# Nanobody mutations at a helix and strand of an exoribonuclease domain protein

The binder, a nanobody, covered a surface formed by a helix and a neighbouring strand of the target, an exoribonuclease phosphorolytic domain-containing protein. Leucines lay among charged side chains there. The binder's CDR1 and CDR2 loops mainly faced the helix, while CDR3 ran along the strand. All structures and outcomes were computed, so each verdict reflects a predicted interface rather than a measured affinity.

Target sequence: MYNFPDYNITAAISLGIKHGDLLLDLNYAEDSTVDVDFNIVMNENMEFIEIQGTAEGDTFKKSQLVELLDLAEKGILDVINIQKKVLNL

Starting binder: QVQLVESGGGLVQPGGSLRLSCAASGSFRYPGPMGWYRQAPGEQRESVASMISDTYTEYADSVKGRFTISRDNAKNTVALQMNSLKPEDTAVYYCHARLLVRNVLRSYWGQGTQVTVSS

The predicted pose of the binder on its target:
Amino acid sequence: MYNFPDYNITAAISLGIKHGDLLLDLNYAEDSTVDVDFNIVMNENMEFIEIQGTAEGDTFKKSQLVELLDLAEKGILDVINIQKKVLNL
Amino acid sequence: QVQLVESGGGLVQPGGSLRLSCAASGSFRYPGPMGWYRQAPGEQRESVASMISDTYTEYADSVKGRFTISRDNAKNTVALQMNSLKPEDTAVYYCHARLLVRNVLRSYWGQGTQVTVSS
């Protein structure tokens, strides 16, 4: 059996913080108005490939980051599962 | 419509135990953090315990070692086991959850349940 870590299914998700509220799956208008903008990429093993976050207006706390990463994991897992279903994996 | 339904409050002697429970129901995509706050008369509402994620839990210093928070993700319930209760723990306890509705993770509160620790 061969393990090729480079052949993992991946997904990306956009998140933000606006007036203390966490948003998932930012649309174009939301992306331009959030106080903090995050883009997160993970593989199917729930390992991070990219965590990119920019505070545009307000700073954010460690607890908000933990909350964001937990939400991103849930959202990315759902996207990956849809991808697997479409690809019959 | 999202609802938080609480149970388990009451009157107990010092040193006693109570277990609070709260279930989240309604239309939401993902549960986020769930936890408990309390408010005594004339005081600000304070965090008691919160599960930010399955592996990241916070407790107020005044309850560490006596209170244990747990959640059942399949039922979207959170519980607070309160042991070695003291008169200072007397307060209205509120369930709090952040729940993803559409694309926004918003705060929701239960109605509150009274916990009274008295001889």
């Amino acid at each position: 059996m061969y393990n090729f870590p480079d052949y993992n299914i991946t997904a990306a998700i956009s998140l933000g913080i606006k007036h203390g509220d966490l948003l998932l799956d930012l649309n174009y208008a939301e992306d331009s108005t959030v106080d903090v903008d995050f883009n997160i990429v993970m593989n199917e093993n729930m390992e991070f490939i990219e965590i990119q976050g920019t505070a545009e207006g307000d700073t954010f706390k460690k607890s908000q980051l933990v909350e964001l990463l937990d939400l991103a994991e849930k959202g990315i897992l759902d996207v990956i599962n849809i991808q697997k279903k479409v690809l019959n994996l | 419509q999202v609802q938080l339904v609480e149970s388990g409050g009451g009157l107990v002697q010092p040193g006693g135990s109570l277990r609070l429970s709260c279930a989240a129901s309604g239309s939401f995509r993902y549960p986020g953090p769930m936890g408990w706050y309390r408010q005594a008369p004339g005081e600000q509402r304070e965090s008691v315990a919160s599960m930010i994620s399955d592996t990241y839990t916070e407790y107020a210093d005044s309850v560490k070692g006596r209170f244990t928070i747990s959640r059942d993700n399949a039922k979207n319930t959170v519980a607070l086991q309160m042991n070695s209760l003291k008169p200072e723990d007397t307060a209205v306890y509120y369930c709090h959850a952040r729940l993803l509705v559409r694309n926004v993770l918003r705060s929701y509160w239960g109605q509150g349940t009274q916990v009274t620790v008295s001889s």

Numbering is sequential along each chain and follows no antibody scheme. A script chose the mutations, applying each round to the best design so far.

## CDR1 and CDR2 beside the helix

Round 1 put leucine in place of Pro31, whose backbone hydrogen-bonded to target Lys74, and arginine in place of Tyr56, which rested on target Val66. For this variant, predicted binding improved, and both mutations were carried forward. Leu31 only grazed Lys74, and Arg56 found no stable partner. Binder Tyr30 gained a hydrogen bond to the backbone of target Gly75, while binder Pro33 and Ile52 lost their helix packing. These contacts did not explain the gain.

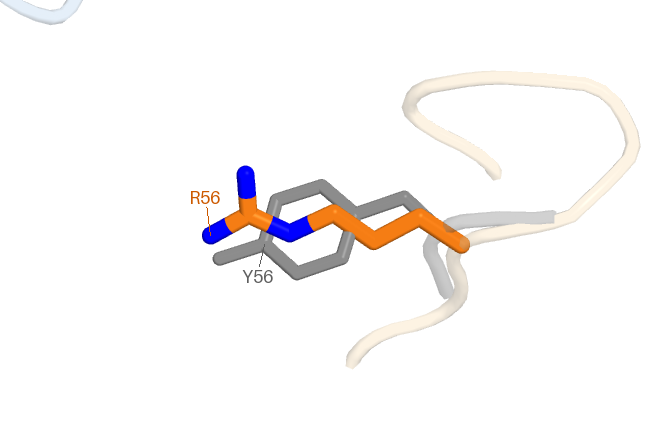
Arginine in place of Tyr56, with the old binder overlaid on the new pose and no target residue near enough to draw; close-ups show old side chains gray, new ones orange and target residues blue. Here and below, any dashes link polar atoms that lie close in one sampled model; the text goes by what most predictions agree on, which may be fewer bonds.

## CDR3 along the strand

Round 2 put tryptophan in place of Leu100, which lay against Leu24 of the target strand and Leu71 of the helix. The variant was flagged as probably binding far more loosely than the best design so far. No reliable pose emerged, suggesting that the indole was too bulky for the space between these leucines.

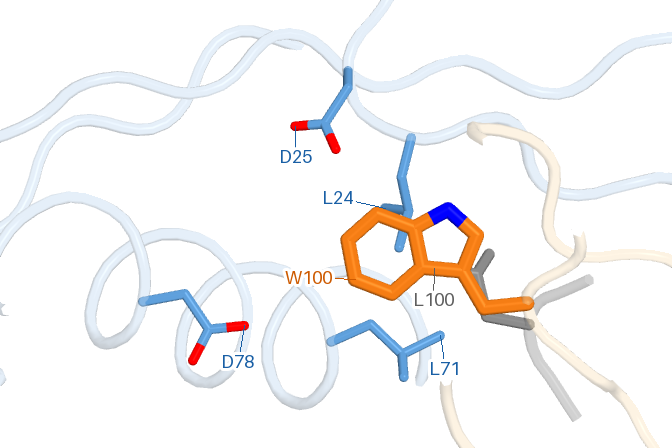
Tryptophan in place of Leu100, with target Leu24, Asp25, Leu71 and Asp78.

Round 3 placed tyrosine at Asn103 and leucine at Arg106. The asparagine had hydrogen-bonded to target Glu30 and the Leu24 backbone, and the arginine had formed a salt bridge with target Asp21. Compared with the best design so far, the pair produced much weaker predicted binding. Tyr103 kept the main-chain pairing with Leu24 and touched target Ala29, but the other polar contacts disappeared. Either mutation could have been responsible.

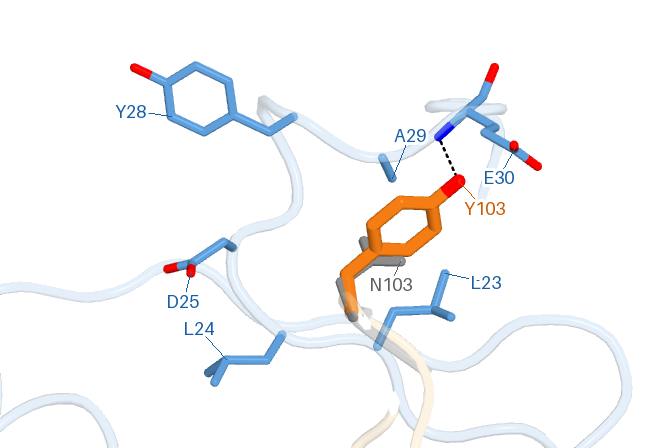
Tyrosine in place of Asn103, with target Leu24, Tyr28, Ala29 and Glu30.

Round 4 combined tyrosine in place of Asn103 with tyrosine in place of Val104, which touched target Asp21. If tested, this variant was expected to fall far behind the best design so far. Tyr103 met target Tyr28 and Ala29, and Tyr104 reached Leu23 and Glu30, hydrogen-bonding to the latter's backbone. The added packing apparently did not offset the loss of the asparagine's side-chain bonds and of several contacts from binder Tyr30.

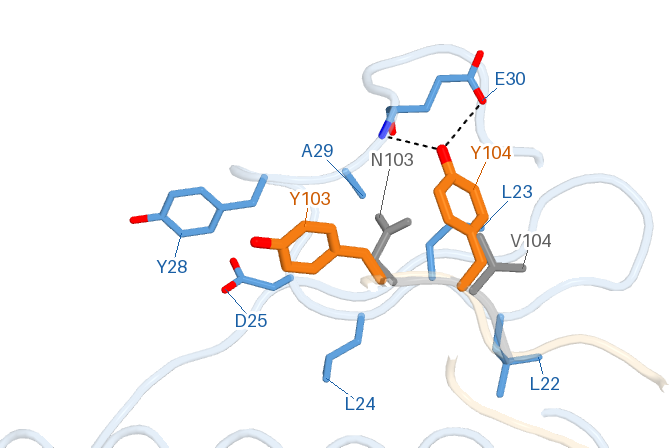
Tyrosines in place of Asn103 and Val104, with target Leu23, Leu24, Tyr28, Ala29 and Glu30.

## The helix-facing loops

Round 5 put tyrosine in place of both Arg29, which formed a salt bridge with target Asp25, and Arg56, which had no lasting contact. Predicted binding improved, and this became the best design so far. Tyr29 only brushed target Lys74, whereas the restored Tyr56 covered target Lys62, Ser63 and Val66. Binder Pro33 and Ile52 regained helix contacts, although Tyr30 lost hydrogen bonds. A ring plausibly suited this helical patch better than a flexible cation, but the two mutations were not separated.

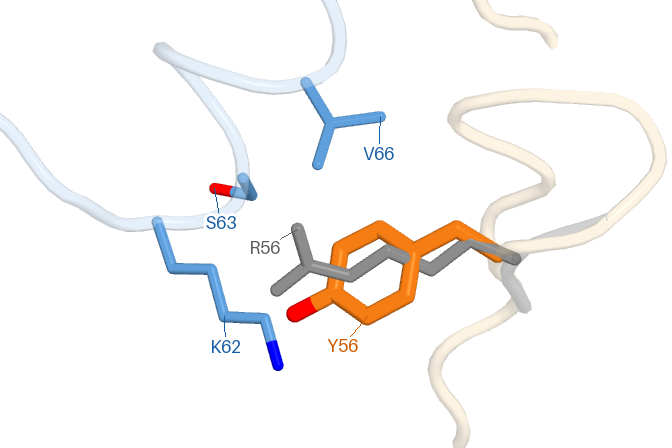
Tyrosine in place of Arg56, with target Lys62, Ser63 and Val66 and the old binder overlaid on the new pose.

Round 6 introduced tyrosine in place of Ile52, which sat against target Ser63, Val66 and Glu67, and serine in place of Glu58, which scarcely reached Ser63. Modelling marked the variant as a far looser binder, and it could not be placed with confidence. Crowding of the helix by the larger ring was a possible cause, though the serine may have contributed.

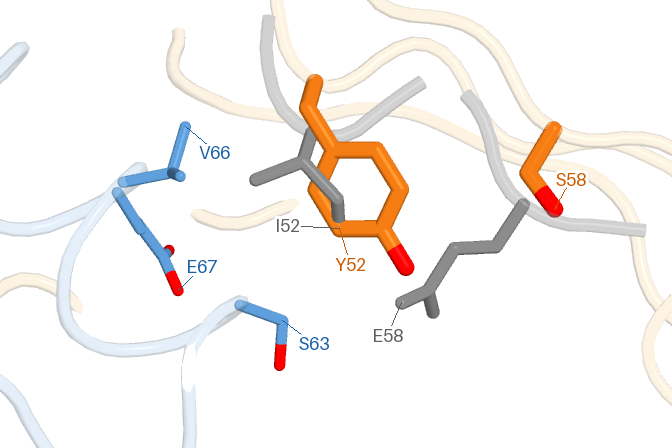
Tyrosine in place of Ile52 and serine in place of Glu58, with target Ser63, Val66 and Glu67.

Round 7 put phenylalanine in place of Tyr56, the ring over target Lys62, Ser63 and Val66. This produced roughly equivalent predicted binding, and tyrosine was retained. Phenylalanine covered the same residues, which suggested that the hydroxyl added little to the ring's packing.

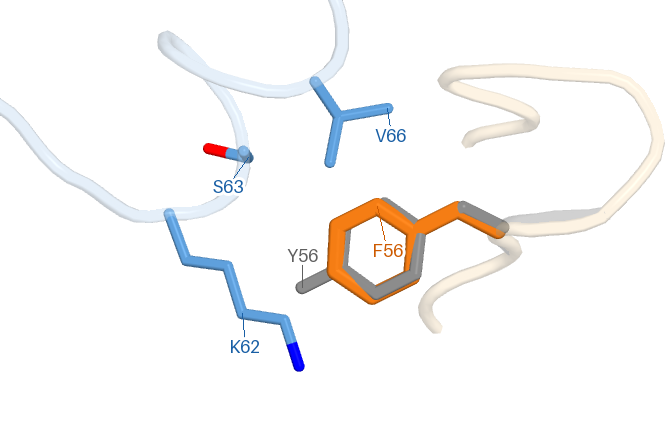
Phenylalanine in place of Tyr56, with target Lys62, Ser63 and Val66.

## The strand edge and adjacent leucines

Round 8 put threonine in place of Asn103, the hydrogen-bonding partner of target Leu24 and Glu30. The variant was expected to come out far behind the best design so far. Only the main-chain pairing with Leu24 survived. Threonine is also polar, but its short, branched side chain probably could not reproduce the reach and geometry of the amide.

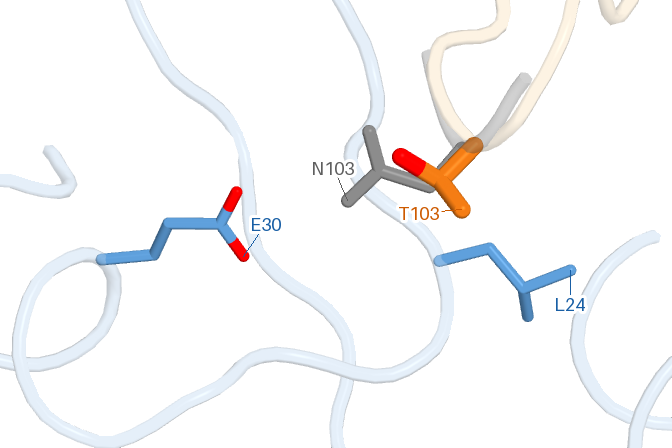
Threonine in place of Asn103, with target Leu24 and Glu30.

Round 9 placed tyrosine at Leu100, which contacted target Leu24, Leu71 and Lys74, and lysine at Arg106, which lay against target Asp21 in a salt bridge. Predicted binding deteriorated sharply, leaving no dependable pose. Lysine preserved the charge but lacked arginine's broad hydrogen-bonding group, and tyrosine may have crowded the site as tryptophan seemed to. Their effects could not be distinguished.

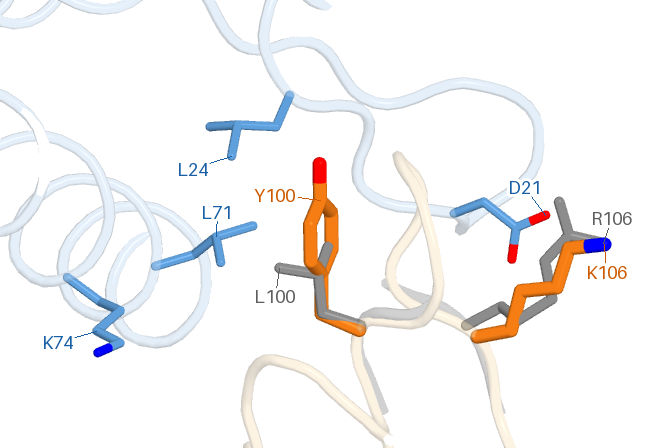
Tyrosine in place of Leu100 and lysine in place of Arg106, with target Asp21, Leu24, Leu71 and Lys74.

Round 10 put alanine in place of Asn103, removing the amide beside target Leu24 and Glu30. The prediction was for much looser binding than the best design so far. Ala103 held the backbone pairing and touched target Tyr28, and binder Val104 picked up target Leu23. Since even a small residue fared poorly, excess bulk was unlikely to be the whole explanation at this position.

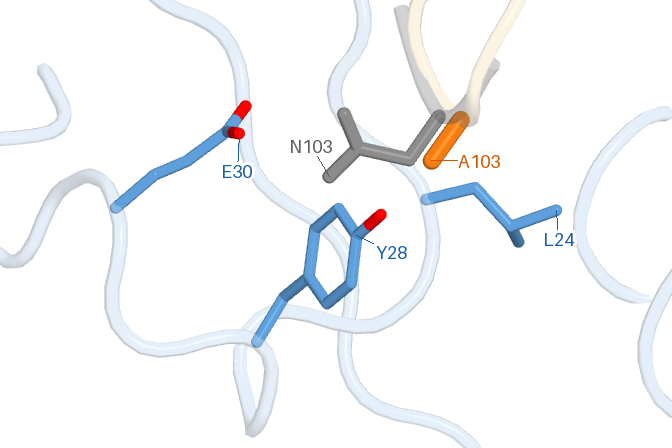
Alanine in place of Asn103, with target Leu24, Tyr28 and Glu30.

Round 11 tried tyrosine alone in place of Asn103, again at the contact with target Leu24 and Glu30. It produced far weaker predicted binding. The ring leaned on target Tyr28 and the backbone pairing persisted, but the other hydrogen bonds were lost. This mutation could therefore have sufficed for the declines in rounds 3 and 4, leaving its partners' effects unknown.

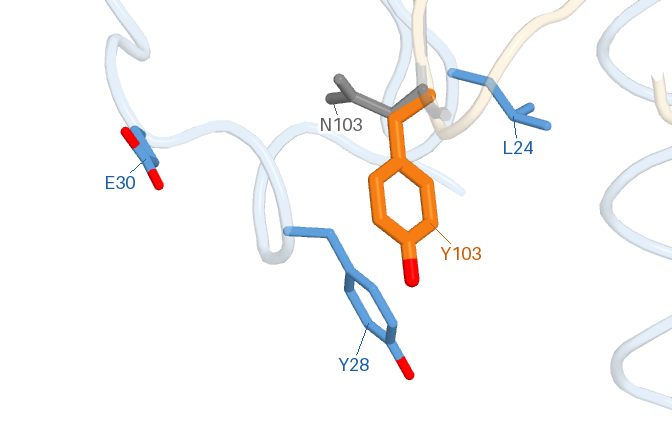
Tyrosine in place of Asn103, with target Leu24, Tyr28 and Glu30.

Round 12 paired phenylalanine in place of Asn103 with threonine in place of Leu105. The leucine shared a backbone hydrogen bond with target Leu22 and packed against Leu22, Glu67 and Leu71. In a test, the variant would be expected to trail the best design so far by a wide margin. Phe103 kept only its backbone pairing. Thr105 added a hydrogen bond to the Leu22 backbone but no longer reached the helix, and binder Leu100 lost Leu71. Both the missing amide and the thinner hydrophobic packing may have mattered.

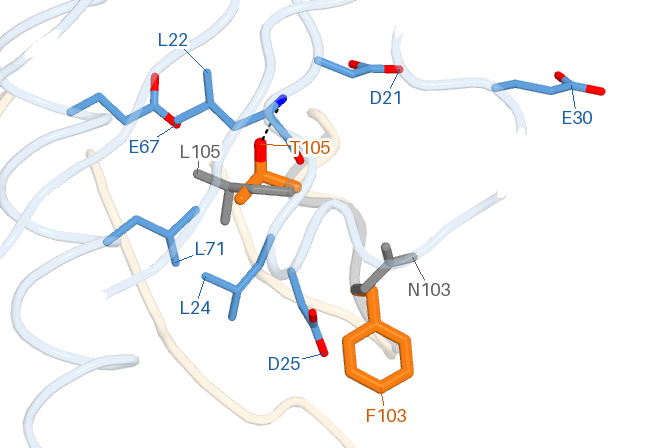
Phenylalanine in place of Asn103 and threonine in place of Leu105, with target Leu22, Leu24, Glu30, Glu67 and Leu71.

## Charged residues of the site

Round 13 put aspartate in place of Tyr29, which made only glancing contact with target Lys74. Predicted binding improved, and the mutation was carried forward. Asp29 was equally peripheral, while binder Asn103 gained packing against target Leu24. Attraction to the lysine was conceivable, but no salt bridge appeared, and the direct contacts left the gain unexplained.

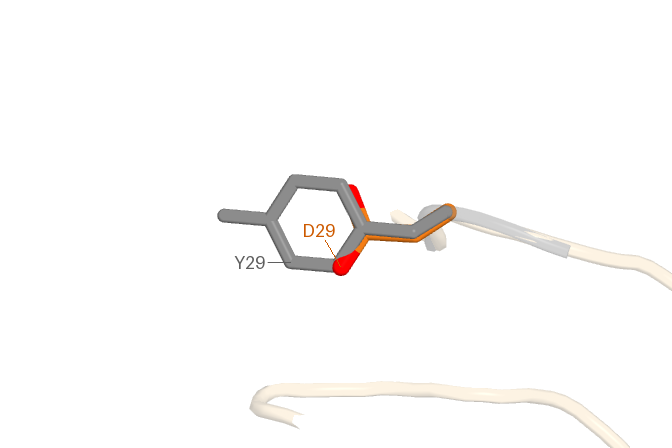
Aspartate in place of Tyr29, with no target residue near enough to draw.

Round 14 placed histidine at Arg98 and phenylalanine at Leu105. The arginine formed salt bridges with target Asp21 and Glu67 and hydrogen-bonded to the Gly20 backbone, while the leucine spanned target Leu22, Glu67 and Leu71. The variant was flagged as probably binding far more loosely, and no trustworthy pose was found. Histidine, shorter and mostly neutral, was unlikely to bridge both acids, though the phenyl ring may also have fitted poorly.

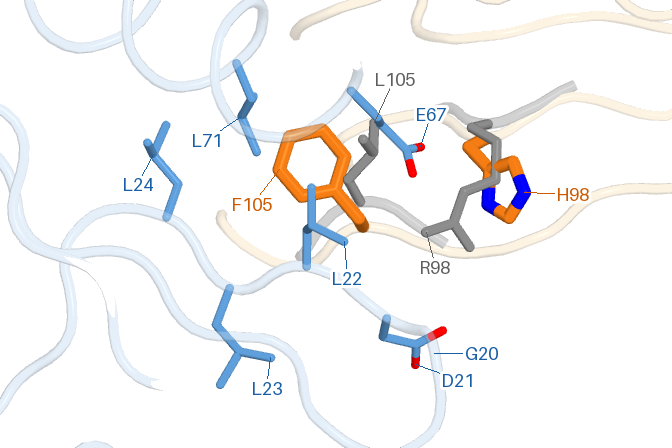
Histidine in place of Arg98 and phenylalanine in place of Leu105, overlaid on the earlier design's pose with target Gly20, Asp21, Leu22, Glu67 and Leu71.

Round 15 put arginine in place of Asp29, at the fringe of target Lys74, and isoleucine in place of Leu31, which had no steady partner. Together they produced much weaker predicted binding than the best design so far. Arg29 recovered its salt bridge with target Asp25, and the Ile31 backbone hydrogen-bonded to Lys74. However, binder Ile52 lost target Ser63, and binder Leu100 lost Lys74. The new polar contacts may have accompanied a less favorable seating on the helix.

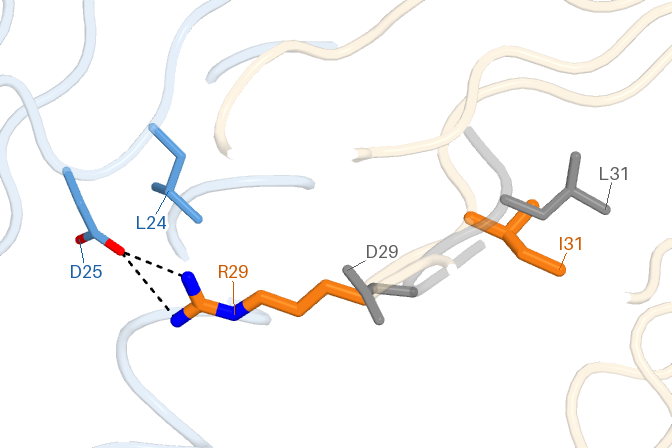
Arginine in place of Asp29 and isoleucine in place of Leu31, with target Leu24 and Asp25.

## Side-chain packing on the helix

Round 16 put proline in place of Ile52, which rested on target Ser63, Val66 and Glu67. If tested, the variant was expected to come out behind the best design so far. Pro52 merely skimmed target Asp70, and binder Tyr56 lost Ser63 and Val66. Proline's shorter reach and constrained backbone probably disturbed the packing of the wider loop.

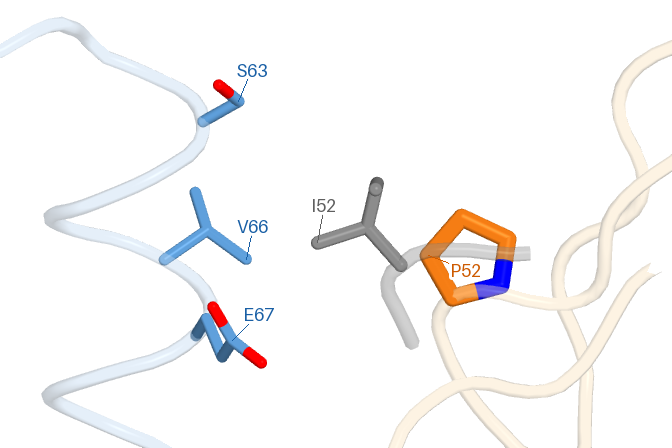
Proline in place of Ile52, with target Ser63, Val66 and Glu67.

Round 17 put phenylalanine in place of Leu100, which touched target Leu24, Leu71 and Lys74, and tyrosine in place of Leu105, which touched Leu22, Glu67 and Leu71. Predicted binding deteriorated greatly. Phe100 retained only Leu24. Tyr105 kept its packing and hydrogen-bonded to Glu67, yet both binder residues 103 and 105 lost their backbone pairing with the strand. Together, the rings seemed to have pushed CDR3 out of position.

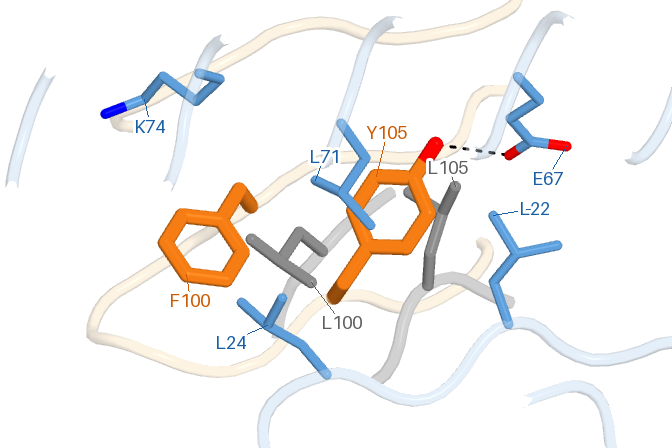
Phenylalanine in place of Leu100 and tyrosine in place of Leu105, with target Leu22, Leu24, Glu67, Leu71 and Lys74.

## The resulting complex

The best design overall came from round 13. It carried aspartate in place of Arg29 and leucine in place of Pro31, with position 56 back at tyrosine. Its interface was modelled confidently, and its predicted binding was far better than that of the starting nanobody.

Final binder: QVQLVESGGGLVQPGGSLRLSCAASGSFDYLGPMGWYRQAPGEQRESVASMISDTYTEYADSVKGRFTISRDNAKNTVALQMNSLKPEDTAVYYCHARLLVRNVLRSYWGQGTQVTVSS

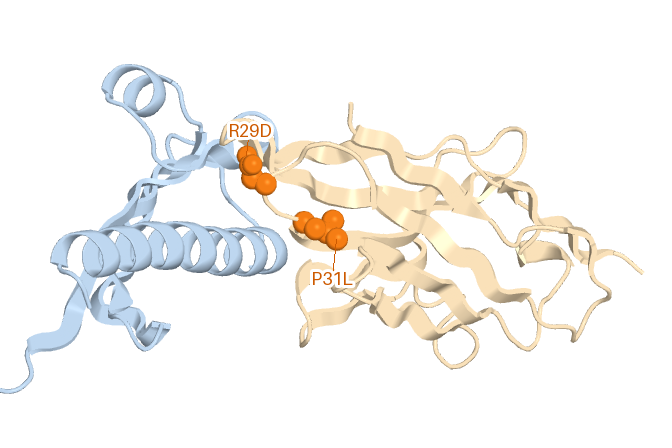
The whole final complex, with the target pale blue, the binder pale orange and the side chains that differ from the start as orange spheres.

## What the target wants from a binder

Along the strand, the predictions favored backbone pairing of binder residues 103 and 105 with target Leu24 and Leu22. Asparagine was preferred at 103 over threonine, alanine and tyrosine, although its side-chain hydrogen bonds were not evident in the final model. Leucines at binder positions 100 and 105 linked the strand to target Leu71, and every variant with an aromatic residue at either position fared far worse. Binder Arg98 paired with target Asp21 and Glu67, and Arg106 with Asp21. Keeping both was favored, though neither was mutated alone.

On the helix, the predictions favored isoleucine over proline at binder position 52, and either tyrosine or phenylalanine at 56, both positions covering target Val66. Binder Tyr30 and Pro33 added packing but were never varied. At the rim, aspartate was preferred to tyrosine at binder position 29, alongside Leu31. The predictions argued against trading backbone pairing or helix packing for larger rings or peripheral salt bridges.